# A nanobody against a Sutterella OB-fold protein

The target is a bacterial OB-fold domain-containing protein from Sutterella sp. AM11-39.

Target sequence: MSNLKSMTLAAAALGILAAAPIQAQFVSDKPAVAVTTVAELLKNGKQDQEASLEGFIVEQVKRKKYVFADETGRIIAEIPDKVFQGQRVDPKTKIRIEGELELEYAEKETIDVYRLTVLPAAP

Starting nanobody, numbered sequentially rather than by an antibody scheme: QVQLVESGGGLVQPGGSLRLSCAASRSISSLSEVGWYRQAPGKERESVASHFRNGLPLYADSVKGRFTISRDNAKNTVYLQMNSLKPEDTAVYYCTTENFSTEKESWGQGTQVTVSS

A model of the two together, with the target as the first chain:
């Protein structure tokens, strides 16, 4: 029984677990606002307002520009390649996007996405 | 411009079923989204169901599990199967289409659904 080798590594692992609060602090207030809906954001959102939305990318319309949809509406999402972070997102993958609302006179409203999180499938 | 004509509305008892149809004047297979909205008297128009070109359906929470959207591309027709109807489903139902690349959308004139004993 080699518990002594494992216990030494476990003590180092406890040090690693103590570093986990740093990872929790890394995720601190960056989902900085409560999740809202596309309809609510389009109706009441302000220029540069931060928003969190949950839904789907349903179509790409231009390089880095996608149509994001939830049950209430659709919005153009600008998503830099680096924001995908190698995550696999197909049109049936539920995601959370976090970004800033851009309101342009005479143009479609856009959310400029800085963070994309793949969500578990609904039960 | 796509022209849309809804049919299949009517009076039905609570718990009953209806199937709405929406005939499109041209092909729907390339449209980014087809869908259904409804408006009850004195209320805002709300999304009921959407079917995207990629095959994804989305439903309002109030109808999830009871309503099913589908399309028949060969007939250029969109359907809404409505089961377990409730009085709160009473509304005018509108068929809609959109092409995201051209930003063109179309709406039908609506069909009345009334759920009452």
């Amino acid at each position: 029984m080699s518990n002594l080798k494992s216990m030494t590594l476990a003590a180092a692992a406890l040090g690693i677990l103590a570093a986990a609060p740093i990872q929790a602090q890394f995720v601190s207030d960056k989902p900085a606002v409560a999740v809202t809906t596309v309809a609510e954001l389009l109706k009441n959102g302000k220029q540069d307002q931060e928003a969190s939305l949950e839904g789907f990318i349903v179509e790409q319309v231009k390089r880095k520009k996608y149509v994001f949809a939830d049950e209430t509406g659709r919005i153009i999402a600008e998503i830099p390649d680096k924001v995908f972070q190698g995550q696999r997102v197909d049109p049936k993958t539920k995601i959370r996007i976090e970004g800033e609302l851009e309101l342009e006179y005479a143009e479609k409203e856009t959310i400029d996405v800085y963070r994309l999180t793949v969500l578990p499938a609904a039960p | 411009q796509v022209q849309l004509v809804e049919s299949g509305g009517g009076l039905v008892q609570p718990g009953g079923s209806l199937r709405l149809s929406c005939a499109a004047s041209r092909s729907i297979s390339s449209l980014s989204e087809v869908g259904w909205y409804r408006q009850a008297p004195g209320k805002e128009r709300e999304s009921v169901a959407s079917h995207f070109r990629n095959g994804l359906p989305l439903y309002a929470d109030s109808v999830k599990g009871r309503f099913t959207i589908s399309r028949d591309n060969a007939k250029n027709t969109v359907y809404l199967q409505m089961n377990s109807l409730k009085p709160e489903d009473t509304a005018v139902y509108y068929c809609t289409t959109e092409n995201f690349s051209t930003e063109k959308e179309s709406w039908g004139q609506g069909t009345q659904v009334t759920v009452s004993s």

All structures here are models, and the effects on binding are computed from them, not measured.

## E98R + N99T

The E98R + N99T mutant is predicted to bind the target better than the starting nanobody. In CDR3, Glu98 forms a salt bridge with the target's Arg74, and Arg98 replaces it with a like charge nearby, which ought to be unfavorable. Neither Asn99 nor Thr99 makes a steady contact. The contacts do not explain the gain, but both swaps are carried forward.

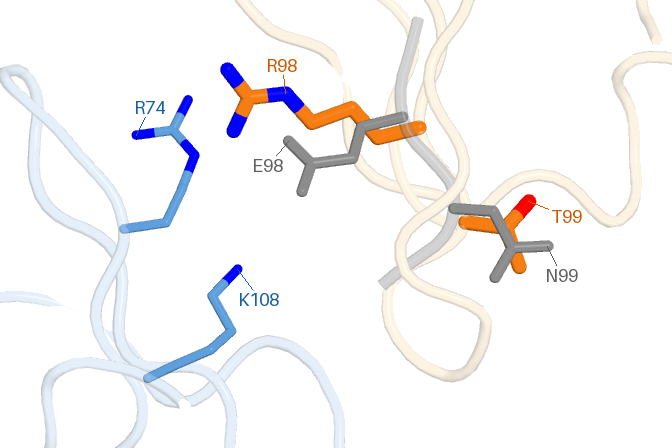
E98R + N99T with target Arg74 and Lys108, showing old side chains in gray, new ones in orange and target residues in blue. Here and below, any dashes link polar atoms that lie close in one sampled model; the text counts only contacts that most of the models share.

## E33S + N54G

Compared with the best design so far, E33S + N54G shows a large loss of predicted affinity. Glu33 in CDR1 pairs with target Arg74, and Asn54 in CDR2 rests against target Pro91. Serine removes the charge and glycine the side chain, and the mutant has no reliable docking position. Either loss could be responsible.

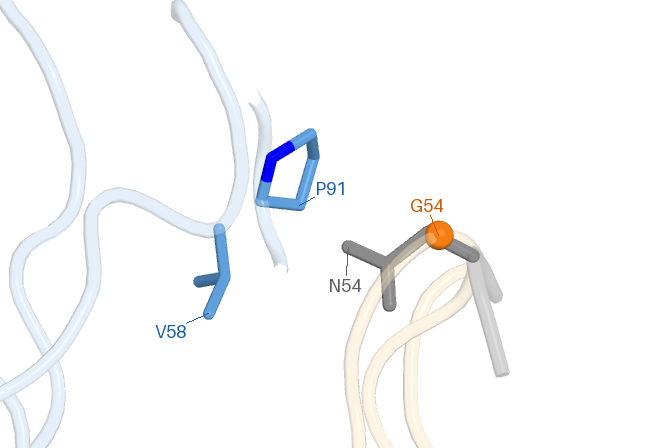
N54G overlaid on the earlier pose, with target Val58 and Pro91.

## L58E + Y59D

The computed effect of L58E + Y59D is strongly detrimental. Leu58 in CDR2 lies against the target's Phe56, Ala69 and Asp70, while its neighbor Tyr59 just grazes target Glu71. The mutant cannot be placed with confidence. Two new carboxylates beside a partly greasy, partly acidic surface are a plausible cause.

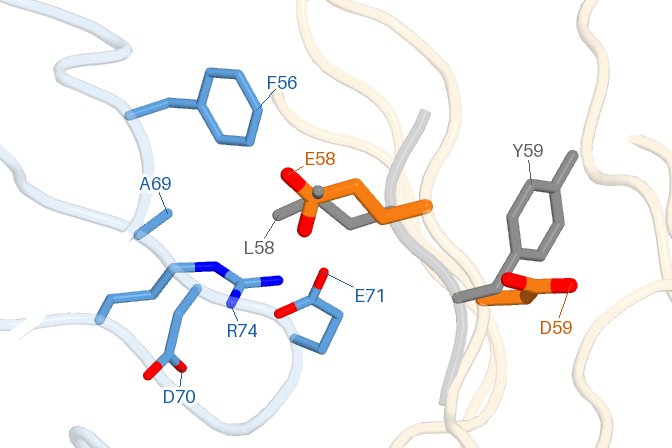
L58E + Y59D overlaid on the earlier pose, with target Phe56, Ala69, Asp70 and Glu71.

## N54E + L58F

With N54E + L58F, the binder is likely looser than the best design so far. Glu54 still touches target Pro91, and Phe58 keeps the leucine's partners while reaching target Glu71 as well. However, the binder's framework Lys64 loses its salt bridge to that same glutamate. The larger ring may disturb this edge of the site, though Glu54 could also contribute.

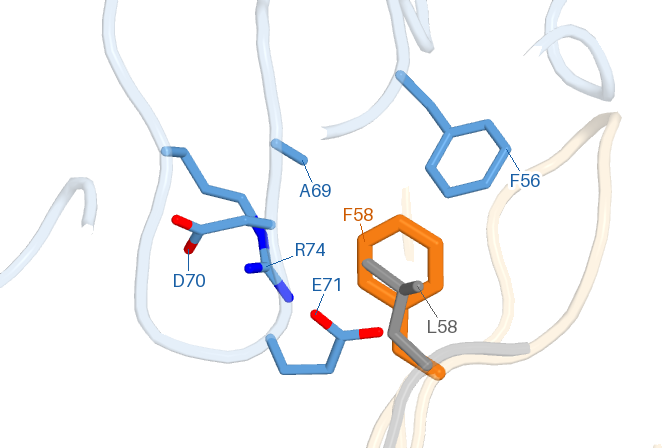
L58F with target Phe56, Ala69, Asp70 and Glu71.

## F100H + S101R

The F100H + S101R mutant is expected to bind far worse. Phe100 in CDR3 covers the target's Val58, Glu59 and Val67, and Ser101 only brushes target Glu59 and Val61. No convincing pose survives. Histidine may be too polar for the valines, or arginine too bulky for its place, even with an acidic residue nearby.

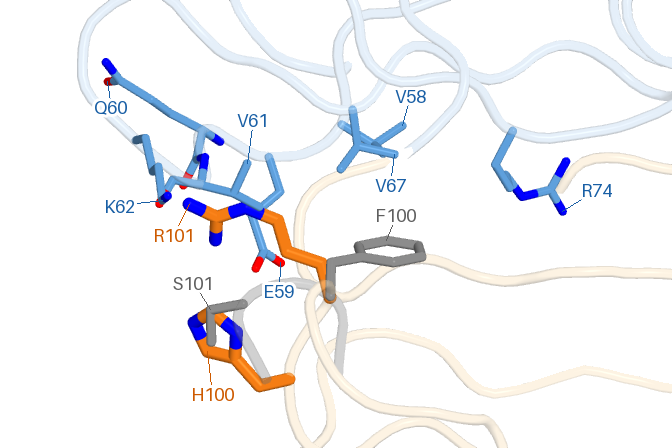
F100H + S101R overlaid on the earlier pose, with target Val58, Glu59, Val61 and Val67.

## R53K + L56I

Against the best design so far, R53K + L56I shows essentially no change in predicted affinity. In CDR2, Arg53 forms a salt bridge with target Glu59, which the shorter Lys53 does not maintain. Ile56 meets target Phe56 and Lys92 just as leucine does, and the binder's Leu58 adds a contact with target Glu71. The bridge seems dispensable, unless the other changes compensate for it. Neither swap is kept.

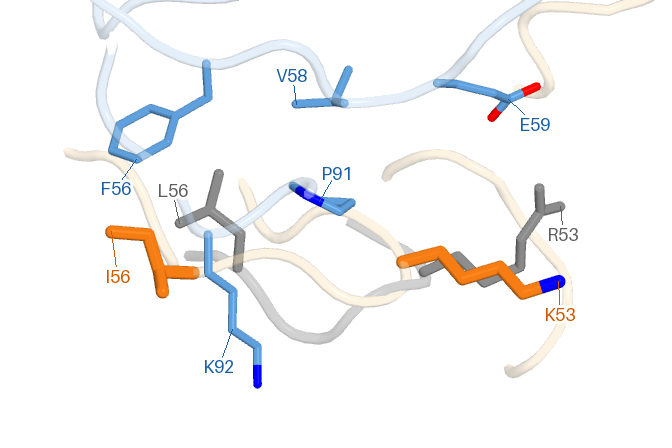
R53K + L56I with target Phe56, Glu59 and Lys92.

## N54G + E103G

The modelled effect of N54G + E103G on binding is severely unfavorable. Asn54 again gives up the side chain that meets target Pro91, while Glu103 in CDR3 has only a glancing contact with target Lys108 to lose. The docking becomes uncertain, as with the previous Gly54 mutant. That casts suspicion on position 54, although either glycine could make its loop too flexible.

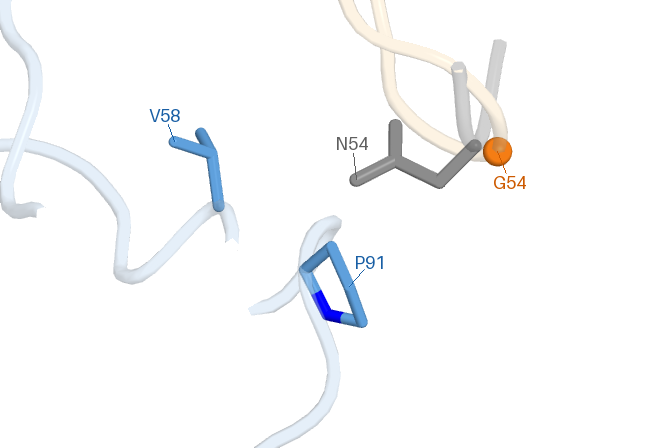
N54G overlaid on the earlier pose, with target Val58 and Pro91.

## L58Y + Y59I

L58Y + Y59I likely makes a much looser binder. The swaps replace the leucine on target Phe56, Ala69 and Asp70 and the tyrosine skimming Glu71, and they leave no dependable pose. Since phenylalanine at binder position 58 still docks, a ring alone is probably not the explanation. The added hydroxyl or the branched Ile59 may be what does not fit.

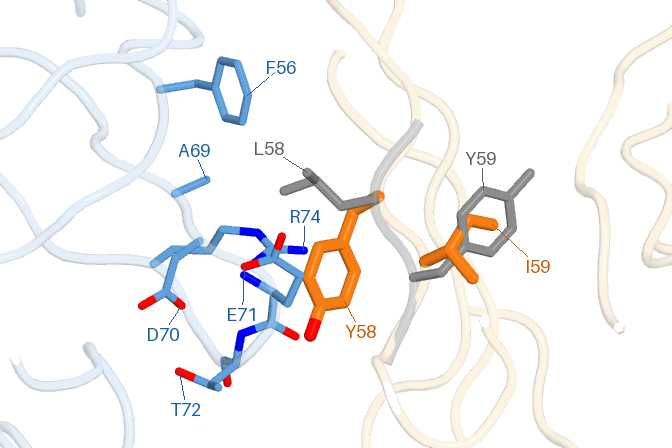
L58Y + Y59I overlaid on the earlier pose, with target Phe56, Ala69, Asp70 and Glu71.

## S50K + R98L

The S50K + R98L mutant binds worse in the prediction. Leu98 removes one positive charge from beside target Arg74 and packs against it, but Lys50 in CDR2 introduces another, in place of a serine that hydrogen-bonds to that arginine. The binder's Tyr37 gains a hydrogen bond to Arg74, while its Phe52 loses contact with it. The long lysine may upset a snug arrangement around the arginine.

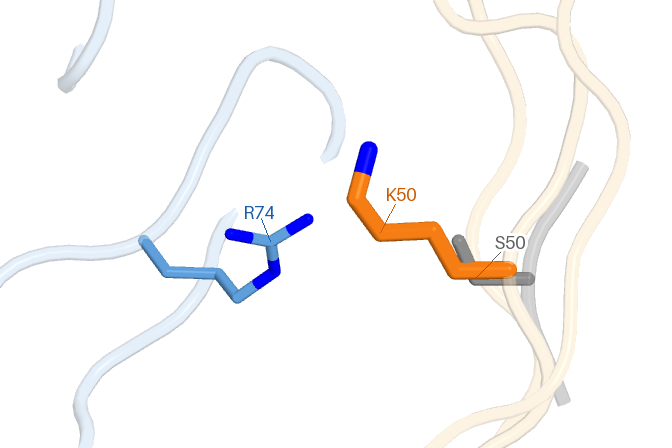
S50K with target Arg74.

## E33A + N54R

Relative to the best design so far, E33A + N54R suffers a steep drop in computed affinity. Alanine cannot reproduce Glu33's salt bridge to target Arg74, and arginine is much larger than the Asn54 beside target Pro91. The model finds no settled binding mode. As before, the two positions change together, so their effects cannot be separated.

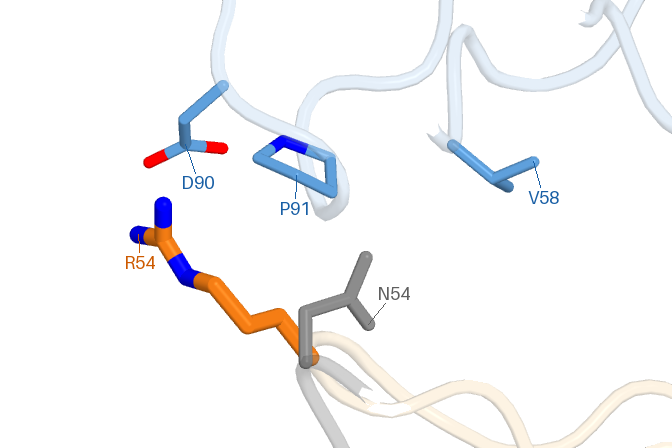
N54R overlaid on the earlier pose, with target Val58, Asp90 and Pro91.

## F52Y + S101F

The predicted effect of F52Y + S101F is highly detrimental. Phe52 in CDR2 nestles against the target's Val58, Ala69 and Arg74, where an extra hydroxyl may find neither room nor a partner. Phe101 puts a ring where serine scarcely reaches target Glu59 and Val61. No trustworthy pose emerges, and crowding at either position could account for that.

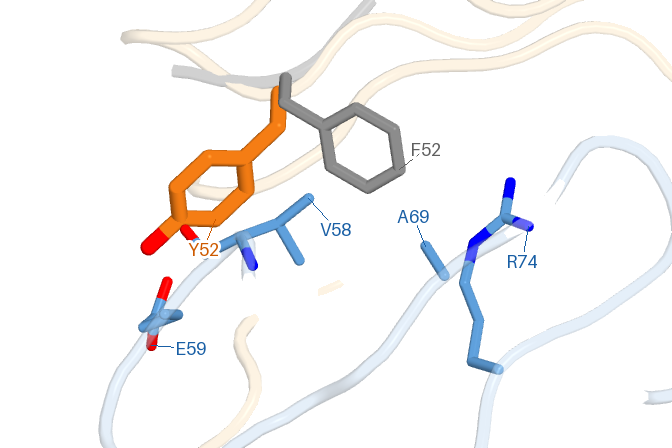
F52Y overlaid on the earlier pose, with target Val58, Ala69 and Arg74.

## E33F + R53H

With E33F + R53H, the binder is likely far looser. The swaps remove the charged partners of target Arg74 and Glu59, respectively, and the mutant has no well-defined placement. The Lys53 mutant loses the Glu59 bridge at no net cost, so Glu33 is the stronger suspect, though histidine may bring problems of its own.

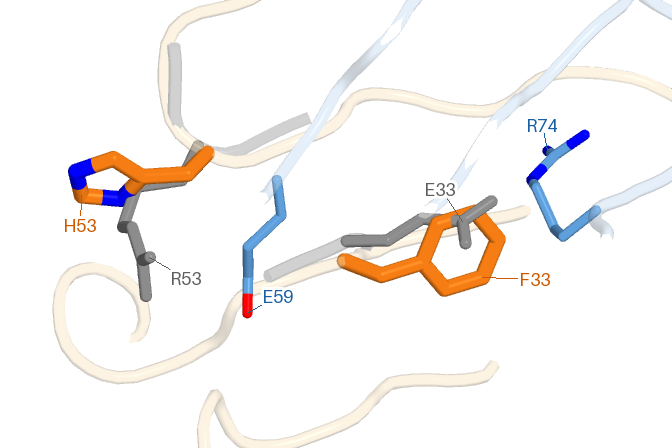
E33F + R53H overlaid on the earlier pose, with target Glu59 and Arg74.

## S32Y + R98D

The S32Y + R98D mutant is predicted to bind much worse. Ser32 in CDR1 hydrogen-bonds to target Glu59, and tyrosine would carry that hydroxyl much farther out. Asp98 looks like a natural partner for target Arg74, but without a credible pose there is no evidence that they pair. The bulk of Tyr32 may be the obstacle, or an acid at 98 may be less helpful than it looks.

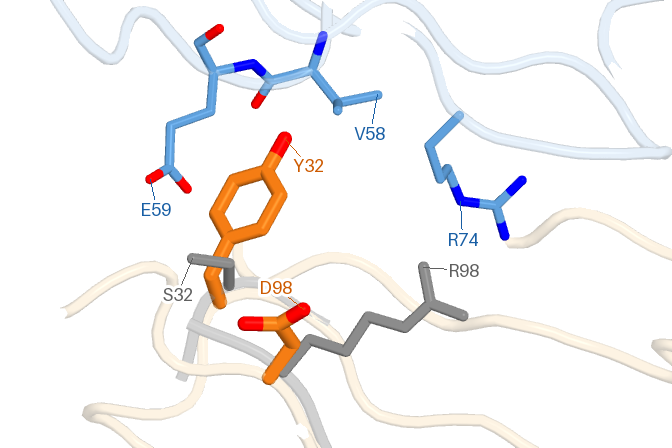
S32Y + R98D overlaid on the earlier pose, with target Glu59 and Arg74.

## P57K + K104E

Compared with the best design so far, P57K + K104E shows a gain in predicted affinity. Neither position 57 in CDR2 nor 104 in CDR3 touches the target steadily, before or after. The binder's Asn54, however, gains a hydrogen bond to the backbone of target Val58. Removing the proline may let CDR2 settle differently, though Glu104 could matter too. Both swaps are carried forward.

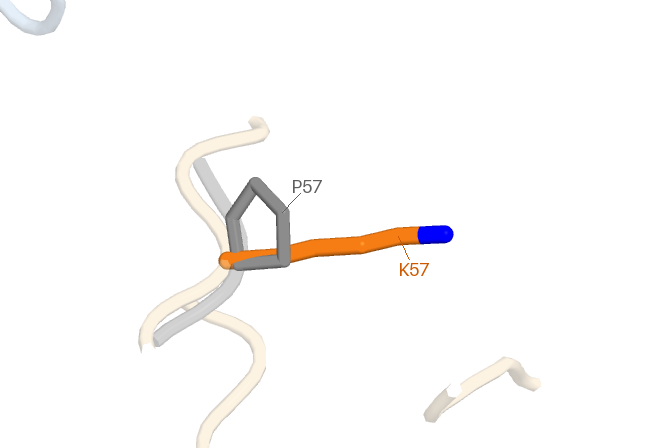
P57K, with no target residue close enough to be drawn.

## S50T + F100D

The computed effect of S50T + F100D on the updated design is unfavorable. Thr50 loses the serine's hydrogen bond to target Arg74, and Asp100 abandons the phenylalanine's packing on target Glu59, Val67 and Arg74.

The binder's Ser101 now packs against and hydrogen-bonds to Glu59, and its Arg98 leans on Arg74. Meanwhile its Ser32, Phe52 and Glu103 lose their contacts with Glu59, Arg74 and Lys108, respectively. The rearrangement apparently cannot make up for so many losses.

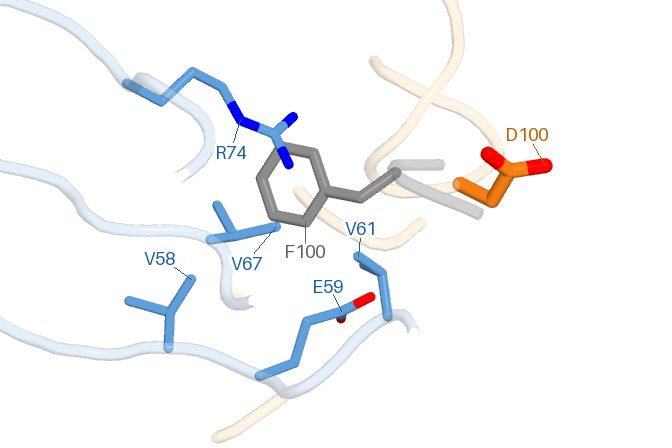
F100D with target Val58, Glu59, Val67 and Arg74.

## R98E + E103D

R98E + E103D likely gives a looser binder than the best design so far. Asp103 keeps the contact with target Lys108 and adds a salt bridge. Glu98 removes the like charge near target Arg74, but only grazes Lys108 and does not recover its original bridge. The charges look better matched, so these contacts do not account for the loss.

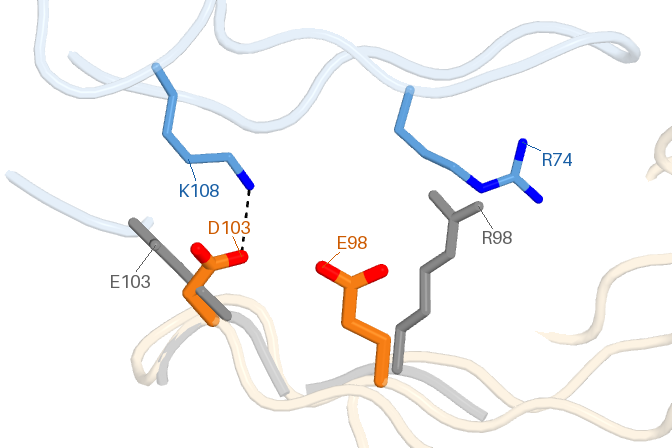
R98E + E103D with target Arg74 and Lys108.

## E98R + N99T + P57K + K104E

The best design overall carries these four swaps. It has a confidently modelled interface and is predicted to bind far better than the starting nanobody.

Final sequence: QVQLVESGGGLVQPGGSLRLSCAASRSISSLSEVGWYRQAPGKERESVASHFRNGLKLYADSVKGRFTISRDNAKNTVYLQMNSLKPEDTAVYYCTTRTFSTEEESWGQGTQVTVSS

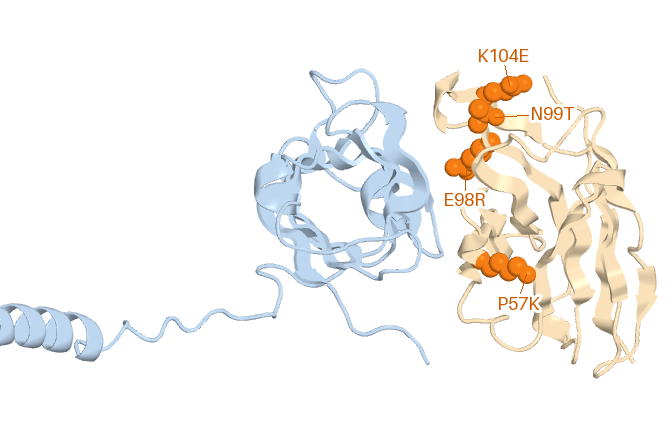
The final complex, with the target in pale blue, the binder in pale orange and side chains that differ from the start as orange spheres.

## What this target wants

The predictions favor hydrophobic side chains on the target's strands: binder Phe52 on Val58, Ala69 and Arg74, Leu58 on Phe56, Ala69 and Asp70, and Phe100 on Glu59, Val67 and Arg74. Binder position 56 appears to accept leucine or isoleucine against target Phe56.

Around this core, they favor an acidic Glu33 and a small, polar Ser50 for target Arg74, Ser32 for target Glu59, and Asn54 for the target's Val58 backbone and Pro91. The binder's Arg53 bridge to Glu59 seems less essential. In the final model the framework also contributes, with Glu44 pairing with target Lys43 and Ser47 meeting target Glu71 and Thr72.

The models argue against polar or larger replacements in the core, bulk at binder positions 32, 50 and 101, and removing Glu33 or Asn54, although all the evidence comes from paired swaps. Charge matching alone is a poor guide, since Arg98 stays beside target Arg74 in the best design. Both predicted gains include swaps that make no steady target contact, so loop positions outside the interface deserve attention too.